A nanobody against a Henunavirus DUF4365 protein

The target was a DUF4365 domain-containing protein from Henunavirus. Its site combined hydrophobic strand residues, neighbouring loops and a tyrosine on a helix.

Target sequence: MSQVSTETPEQILGREPAALERQALGDNFIPFHRIGDYVEGNHETGNGEIDAIVLFKIPNQGYVWACRFKGGTDYYPQDYLKKVAKPV

Starting nanobody: EVQLVESGGGVVQPGGSLRLSCVASRIISRSHAMAWYRQTPGNQRDWLATILSPGFTYYADSVKGRFTVSRDNAKNTVYLQMNSLRPEDTALYYCRDEVLDYWGQGTLVTVSS

This is the structural model for those sequences.
Amino acid sequence: MSQVSTETPEQILGREPAALERQALGDNFIPFHRIGDYVEGNHETGNGEIDAIVLFKIPNQGYVWACRFKGGTDYYPQDYLKKVAKPV
Amino acid sequence: EVQLVESGGGVVQPGGSLRLSCVASRIISRSHAMAWYRQTPGNQRDWLATILSPGFTYYADSVKGRFTVSRDNAKNTVYLQMNSLRPEDTALYYCRDEVLDYWGQGTLVTVSS
């Protein structure tokens, strides 16, 4: 866990990264979560499996990795999501 | 493609309030990050606020506590509520789709006594 793996940007995002995403990953700004992680949101969002991860630029405040739940359309900033065990 | 049309600008006294609207030609829920900017002549556009599709918001320090961004997905509209307006808030206000890089034409806000 302490050693950064040899994951490619495509392996991390499960798709070809946009130019800004490739730059961020190359600068070692790596999302906490991975495609397929089961995560807990807040009281309103519930739990689910991540099926997409994208980068948003927030001017003057930096970048935010955000995740979409499988079956959903909205992207939630990764800091609102906590990795949890999948239900049995 | 998305077309963005701002409205709600006008002339207001210092301390007053205005609500700006930005109507999109497509369902705004596909526009995952929408933002407001403003510009005075001869200057770069200044970022003010960003709202993500589920409703998370971010603000520039200069407007935090006075401006509130919100969205109504049913109306394909993003709003900027501006309170406690100051003369330095006088500018042309733009909305922007940050993902698709589309800009509106702007709506003018003038704050003067």

Numbering is sequential along each chain and follows no antibody scheme. The structures and binding effects, however believable, were computed rather than measured.

Initially, the binder's CDR2 lay against target D74 to P77 and Y80, while framework W47 covered target I58 to Q61. Both chains had an F56. Each step changed the incumbent, the best binder so far.

With S53G/P54S/Y58Q, predicted binding went down sharply. In CDR2, S53 had hydrogen-bonded to target D74, P54 had rested on target D74, Y75 and Y76, and Y58 on target I58. The variant could not be placed reliably, but glycine and serine probably loosened a turn that proline had stiffened.

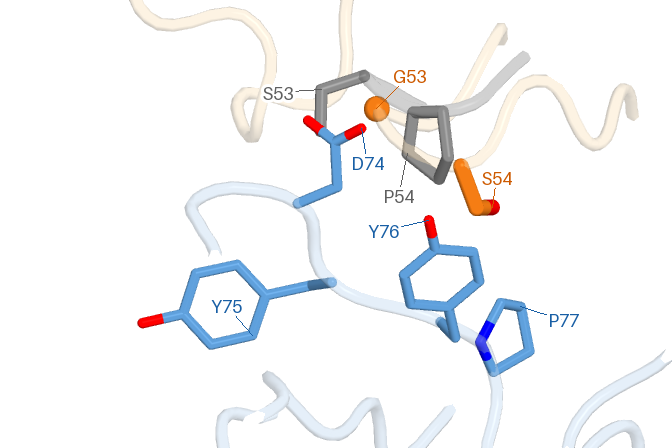
P54S and S53G overlaid on the earlier pose, with old side chains gray, new ones orange and target D74 to P77 blue. The close-ups each come from a single predicted structure, whose polar contacts are dashed; the text goes by what most predictions agree on, which may be fewer bonds.

The L52R/P54I/Y58N variant's modelled binding fell far short of the incumbent's. CDR2 residue L52 had sat against target F56 and P77. No dependable pose emerged, though that nonpolar patch would offer arginine's charge little compensation for losing water.

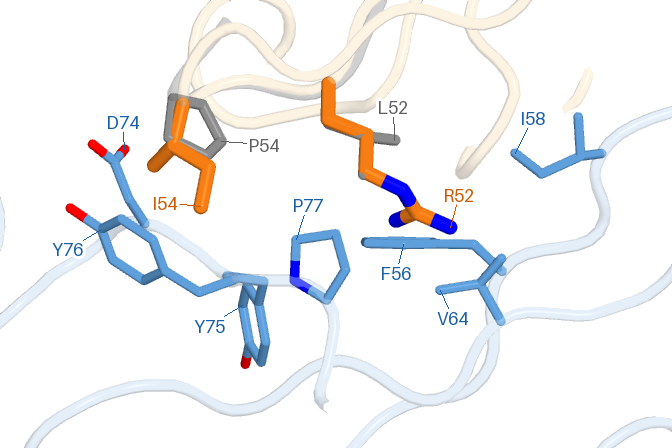
P54I and L52R overlaid on the earlier pose, near target F56 and D74 to P77.

T50D/Y58V/Y59V yielded a much looser predicted binder. In CDR2, T50 had grazed target I58 and P59, and the Y59 backbone had hydrogen-bonded to target Q61. The new geometry was uncertain; an acid beside target I58 and less cover from binder position 58 could both have hurt.

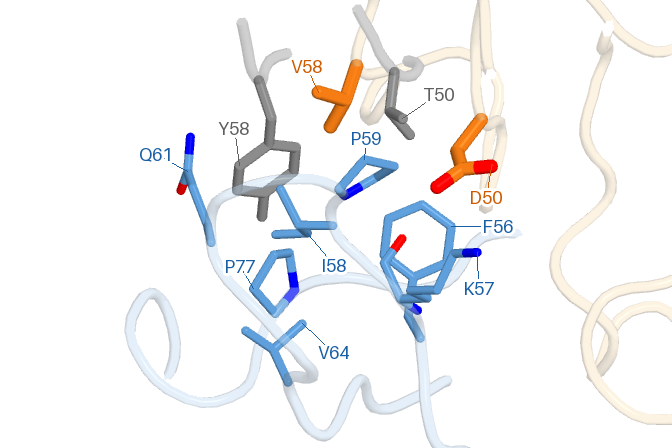
T50D and Y58V near target I58, P59 and Q61.

After P54I/Y58R/Y59F, computed affinity was far lower. There was no trustworthy pose. Phenylalanine could in principle keep a backbone bond, so suspicion fell more on losing proline against the target loop or putting a charge beside target I58.

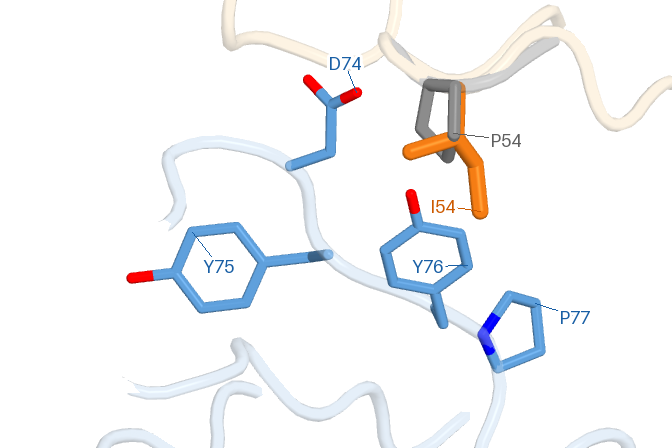
P54I overlaid on the earlier pose, beside target D74 to P77.

With L52Y/P54H, expected binding dropped steeply. Both original side chains were compact and nonpolar, together spanning target F56 and D74 to P77. Aromatic rings may have crowded that surface, although their placement was unresolved.

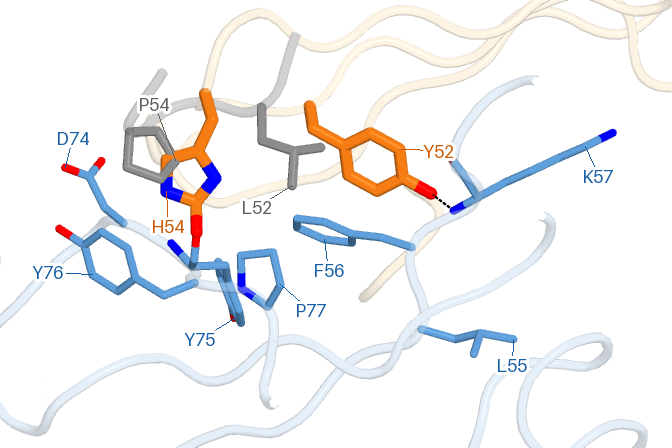
P54H and L52Y with target F56 and D74 to P77.

The L52A/F56L variant badly underperformed the incumbent in predicted binding. Binder F56, in CDR2, had nestled against target Y76, P77 and Y80. Shrinking two hydrophobic side chains plausibly left too little buried surface, and no convincing pose remained.

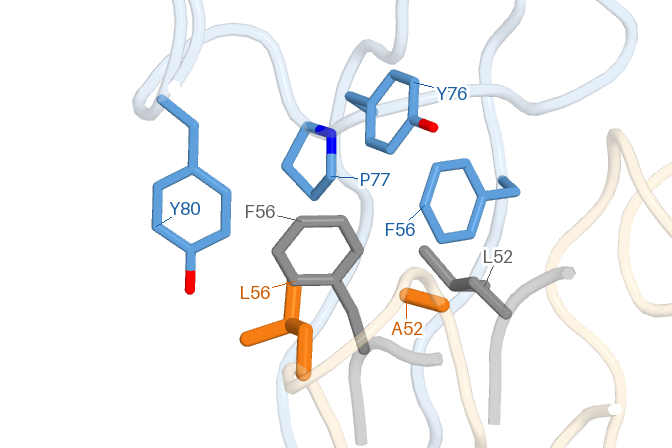
F56L and L52A with target F56, Y76, P77 and Y80.

Applied to the incumbent, S53A/P54G/F56P gave a far weaker modelled binder. It removed the hydroxyl that bonded to target D74 and the aromatic ring that met target Y80. Relocating proline may also have reshaped CDR2, but the complex was too uncertain to tell.

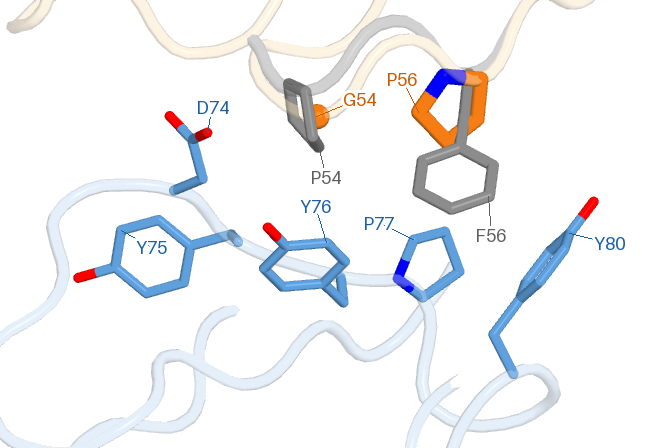
P54G and F56P overlaid on the earlier pose, near target D74 to P77 and Y80.

After H32Y/Y59E, predicted affinity was lower. H32, in CDR1, had touched target F56 and Y75, while binder Y59 bonded to target Q61 through its backbone. Without a reliable new pose, the contacts did not explain the loss.

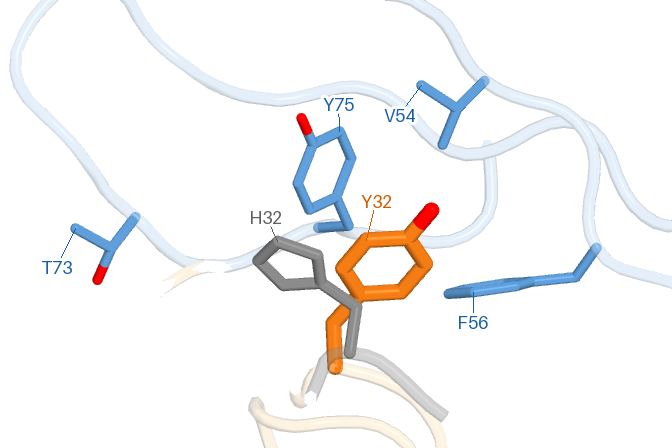
H32Y beside target F56, T73 and Y75.

With T50S/L52V/F56Y, computed binding went down a long way. Valine would reach less far toward target F56 and P77, and tyrosine would add a hydroxyl near target Y76 and Y80. The pose was unsettled, but even these conservative changes apparently disturbed the fit when combined.

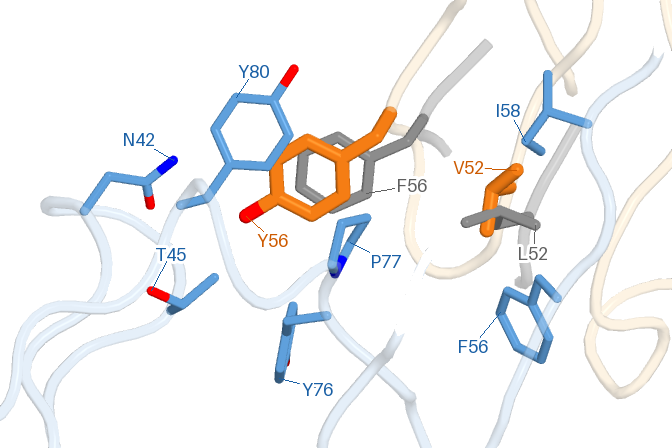
F56Y and L52V with target F56, Y76, P77 and Y80.

The T50M/L52N variant's predicted binding trailed the incumbent's by a wide margin. It had no clear docking position. Asparagine's amide probably suited target F56 and P77 poorly, and methionine may have been too long for the space by target I58 and P59.

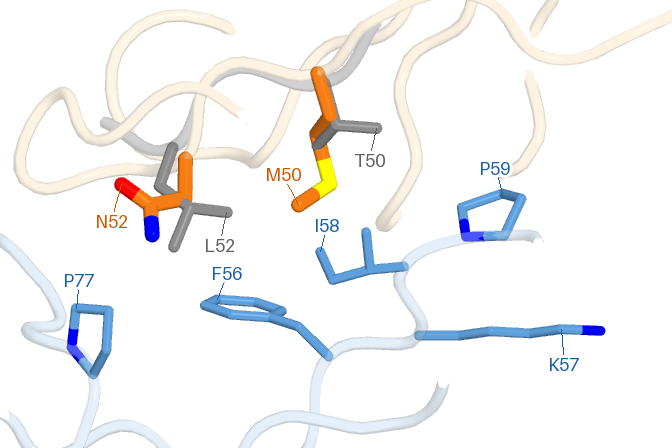
L52N and T50M overlaid on the earlier pose, near target F56, I58, P59 and P77.

A33G/S53N/Y59L produced a much looser binder in the prediction. A33, in CDR1, had lacked a steady contact, so glycine may have acted through flexibility, while asparagine could have spoiled the short hydrogen-bonding reach to target D74. No firm pose was available to check this, and the starting design remained the incumbent.

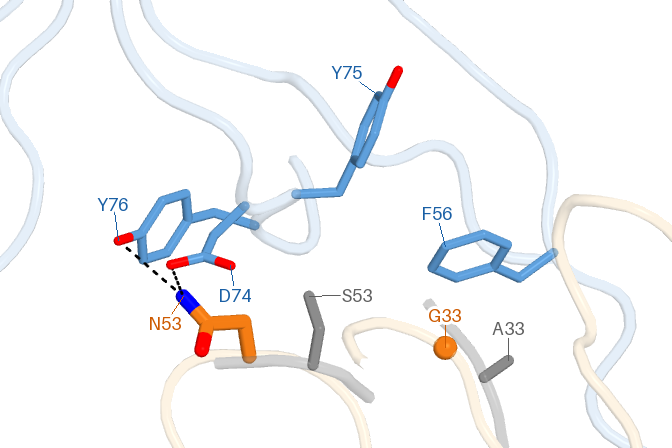
S53N and A33G with target F56, D74, Y75 and Y76.

After H32Y/A33V, modelled affinity was higher, and both changes were kept. Y32 retained the contacts with target F56 and Y75, and V33 now reached target F56. Binder R30 gained a salt bridge to target D74, although W47 left target I58 and Y59 lost its bond to target Q61. Added hydrophobic contact may have helped. Since H32Y had also appeared in a losing pair, its partner change evidently mattered.

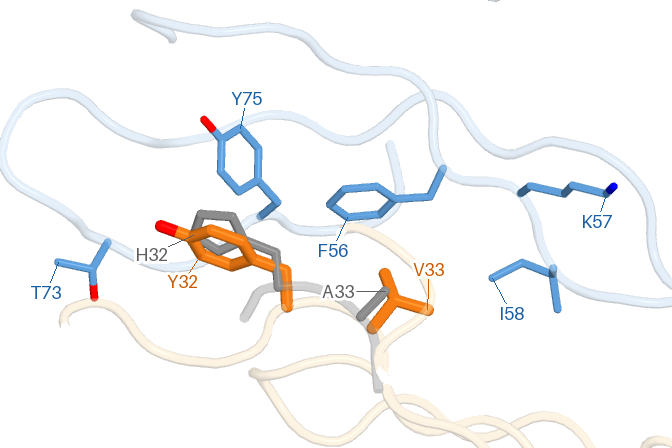
H32Y and A33V near target F56, T73 and Y75.

With F56V/Y59I, predicted binding fell sharply. V56 still touched target P77 and Y80 but missed Y76, suggesting that the ring was needed to span that patch. I59 lost its predecessor's light touch on target Q61, and binder W47 also came away from that residue.

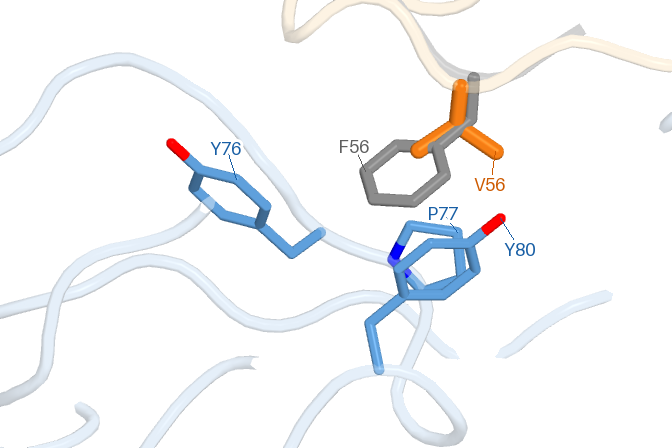
F56V against target Y76, P77 and Y80.

The R30Y/Y32E/E98I variant's computed binding was far below the incumbent's. In CDR1, the salt bridge to target D74 became a hydrogen bond, and E32 kept target Y75 but lost target F56. In CDR3, I98 met target P59 as glutamate had, while V99 lost target F56. Giving up a charge pair and uncovering that ring were both plausible costs.

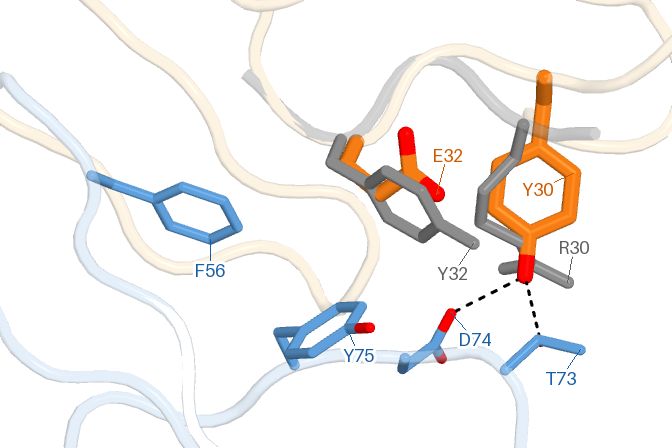
R30Y and Y32E with target F56, T73, D74 and Y75.

I28T/G55R yielded a tighter predicted binder, which became the incumbent. Position 28, in CDR1, made no steady contact before or after. In CDR2, where glycine had made none either, R55 formed a salt bridge with target E44 and lay against target Y80, making it the likelier contributor. The pose also shifted: binder L52 gained a backbone-to-backbone hydrogen bond with target Y75 and W47 regained target I58. Meanwhile, binder Y32 left target F56 and Y75, and R30 lost its bridge to target D74 and approached target R68.

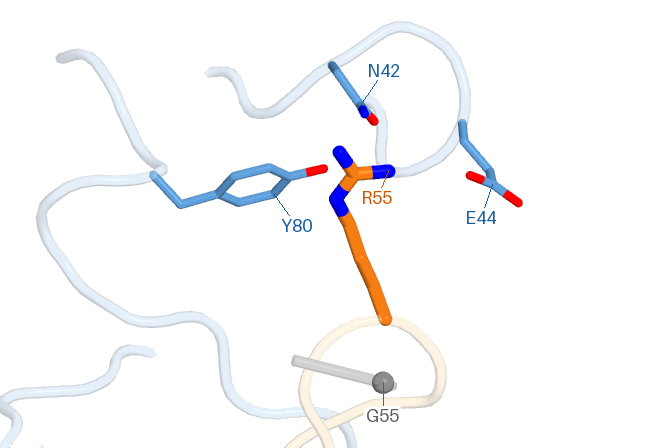
G55R near target N42, E44 and Y80.

After R30K/V33A/E98K, expected affinity was higher, and all three changes were carried forward. R30 had bridged to target D51 and bonded to the target G72 backbone, but sat close to the positive target R68; K30 merely brushed target T73. V33 had lost its contact in the shifted pose, whereas A33 met target F56 and Y75. K98 lay against target F56 as E98 had, and binder L52 lost target P77. Relieved repulsion and a closer fit of alanine were possible reasons, neither tested alone.

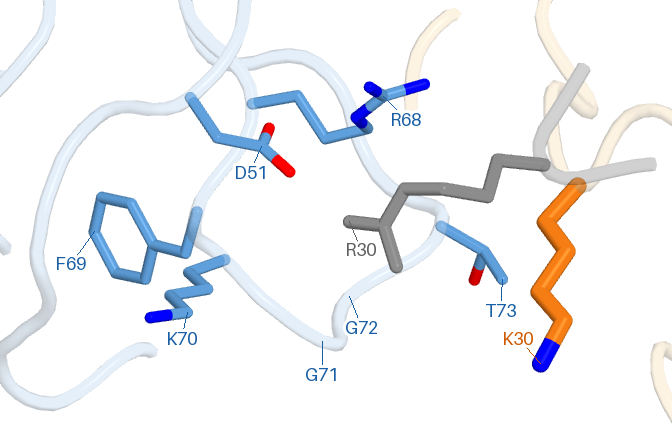
R30K near target D51, R68, G72 and T73.

With L52M/R55K/F56N, modelled binding went down heavily. L52 had engaged target F56 and Y75, R55 had by then hydrogen-bonded to target Y80, and binder F56 had covered target Y76, P77 and Y80. The variant found no credible pose; a small amide was probably a poor substitute for the ring, though the other changes may have contributed.

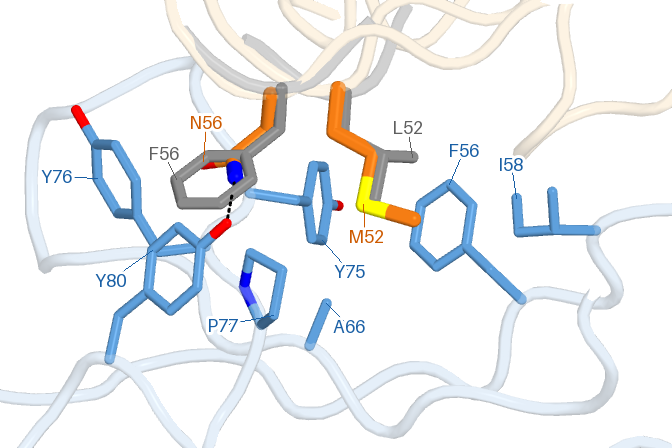
L52M and F56N with target F56, Y75, Y76, P77 and Y80.

The best design overall carried I28T/R30K/H32Y/G55R/E98K, with position 33 back at alanine. It was predicted to bind far better than the start, with moderate confidence in its interface.

Final nanobody: EVQLVESGGGVVQPGGSLRLSCVASRITSKSYAMAWYRQTPGNQRDWLATILSPRFTYYADSVKGRFTVSRDNAKNTVYLQMNSLRPEDTALYYCRDKVLDYWGQGTLVTVSS

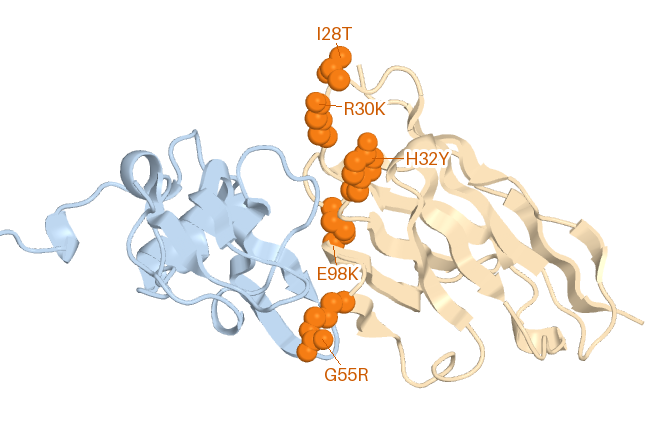
The whole final complex, with the target pale blue, the binder pale orange and side chains that differ from the start as orange spheres.

The predictions favored keeping the CDR2 core: leucine at 52 against target F56 and Y75, serine at 53 beside target D74, proline at 54, phenylalanine at 56 across target Y76, P77 and Y80, and tyrosine at 58 joining W47 on target I58. Every variant that disturbed this core fared far worse, though always with several changes at once.

Around that core, they favored arginine at 55 reaching target Y80, tyrosine at 32 against target T73, and packing on target F56 from binder A33, K98 and V99, with the preferred size at 33 apparently depending on the pose. Polar support came from framework R71 pairing with target D74, framework N73 bonding to target T73, and the binder's Y59 backbone bonding to target N60. The predictions argued against shrinking the hydrophobic core, adding polar groups to it, loosening the CDR2 turn and, more tentatively, holding a positive charge close to target R68.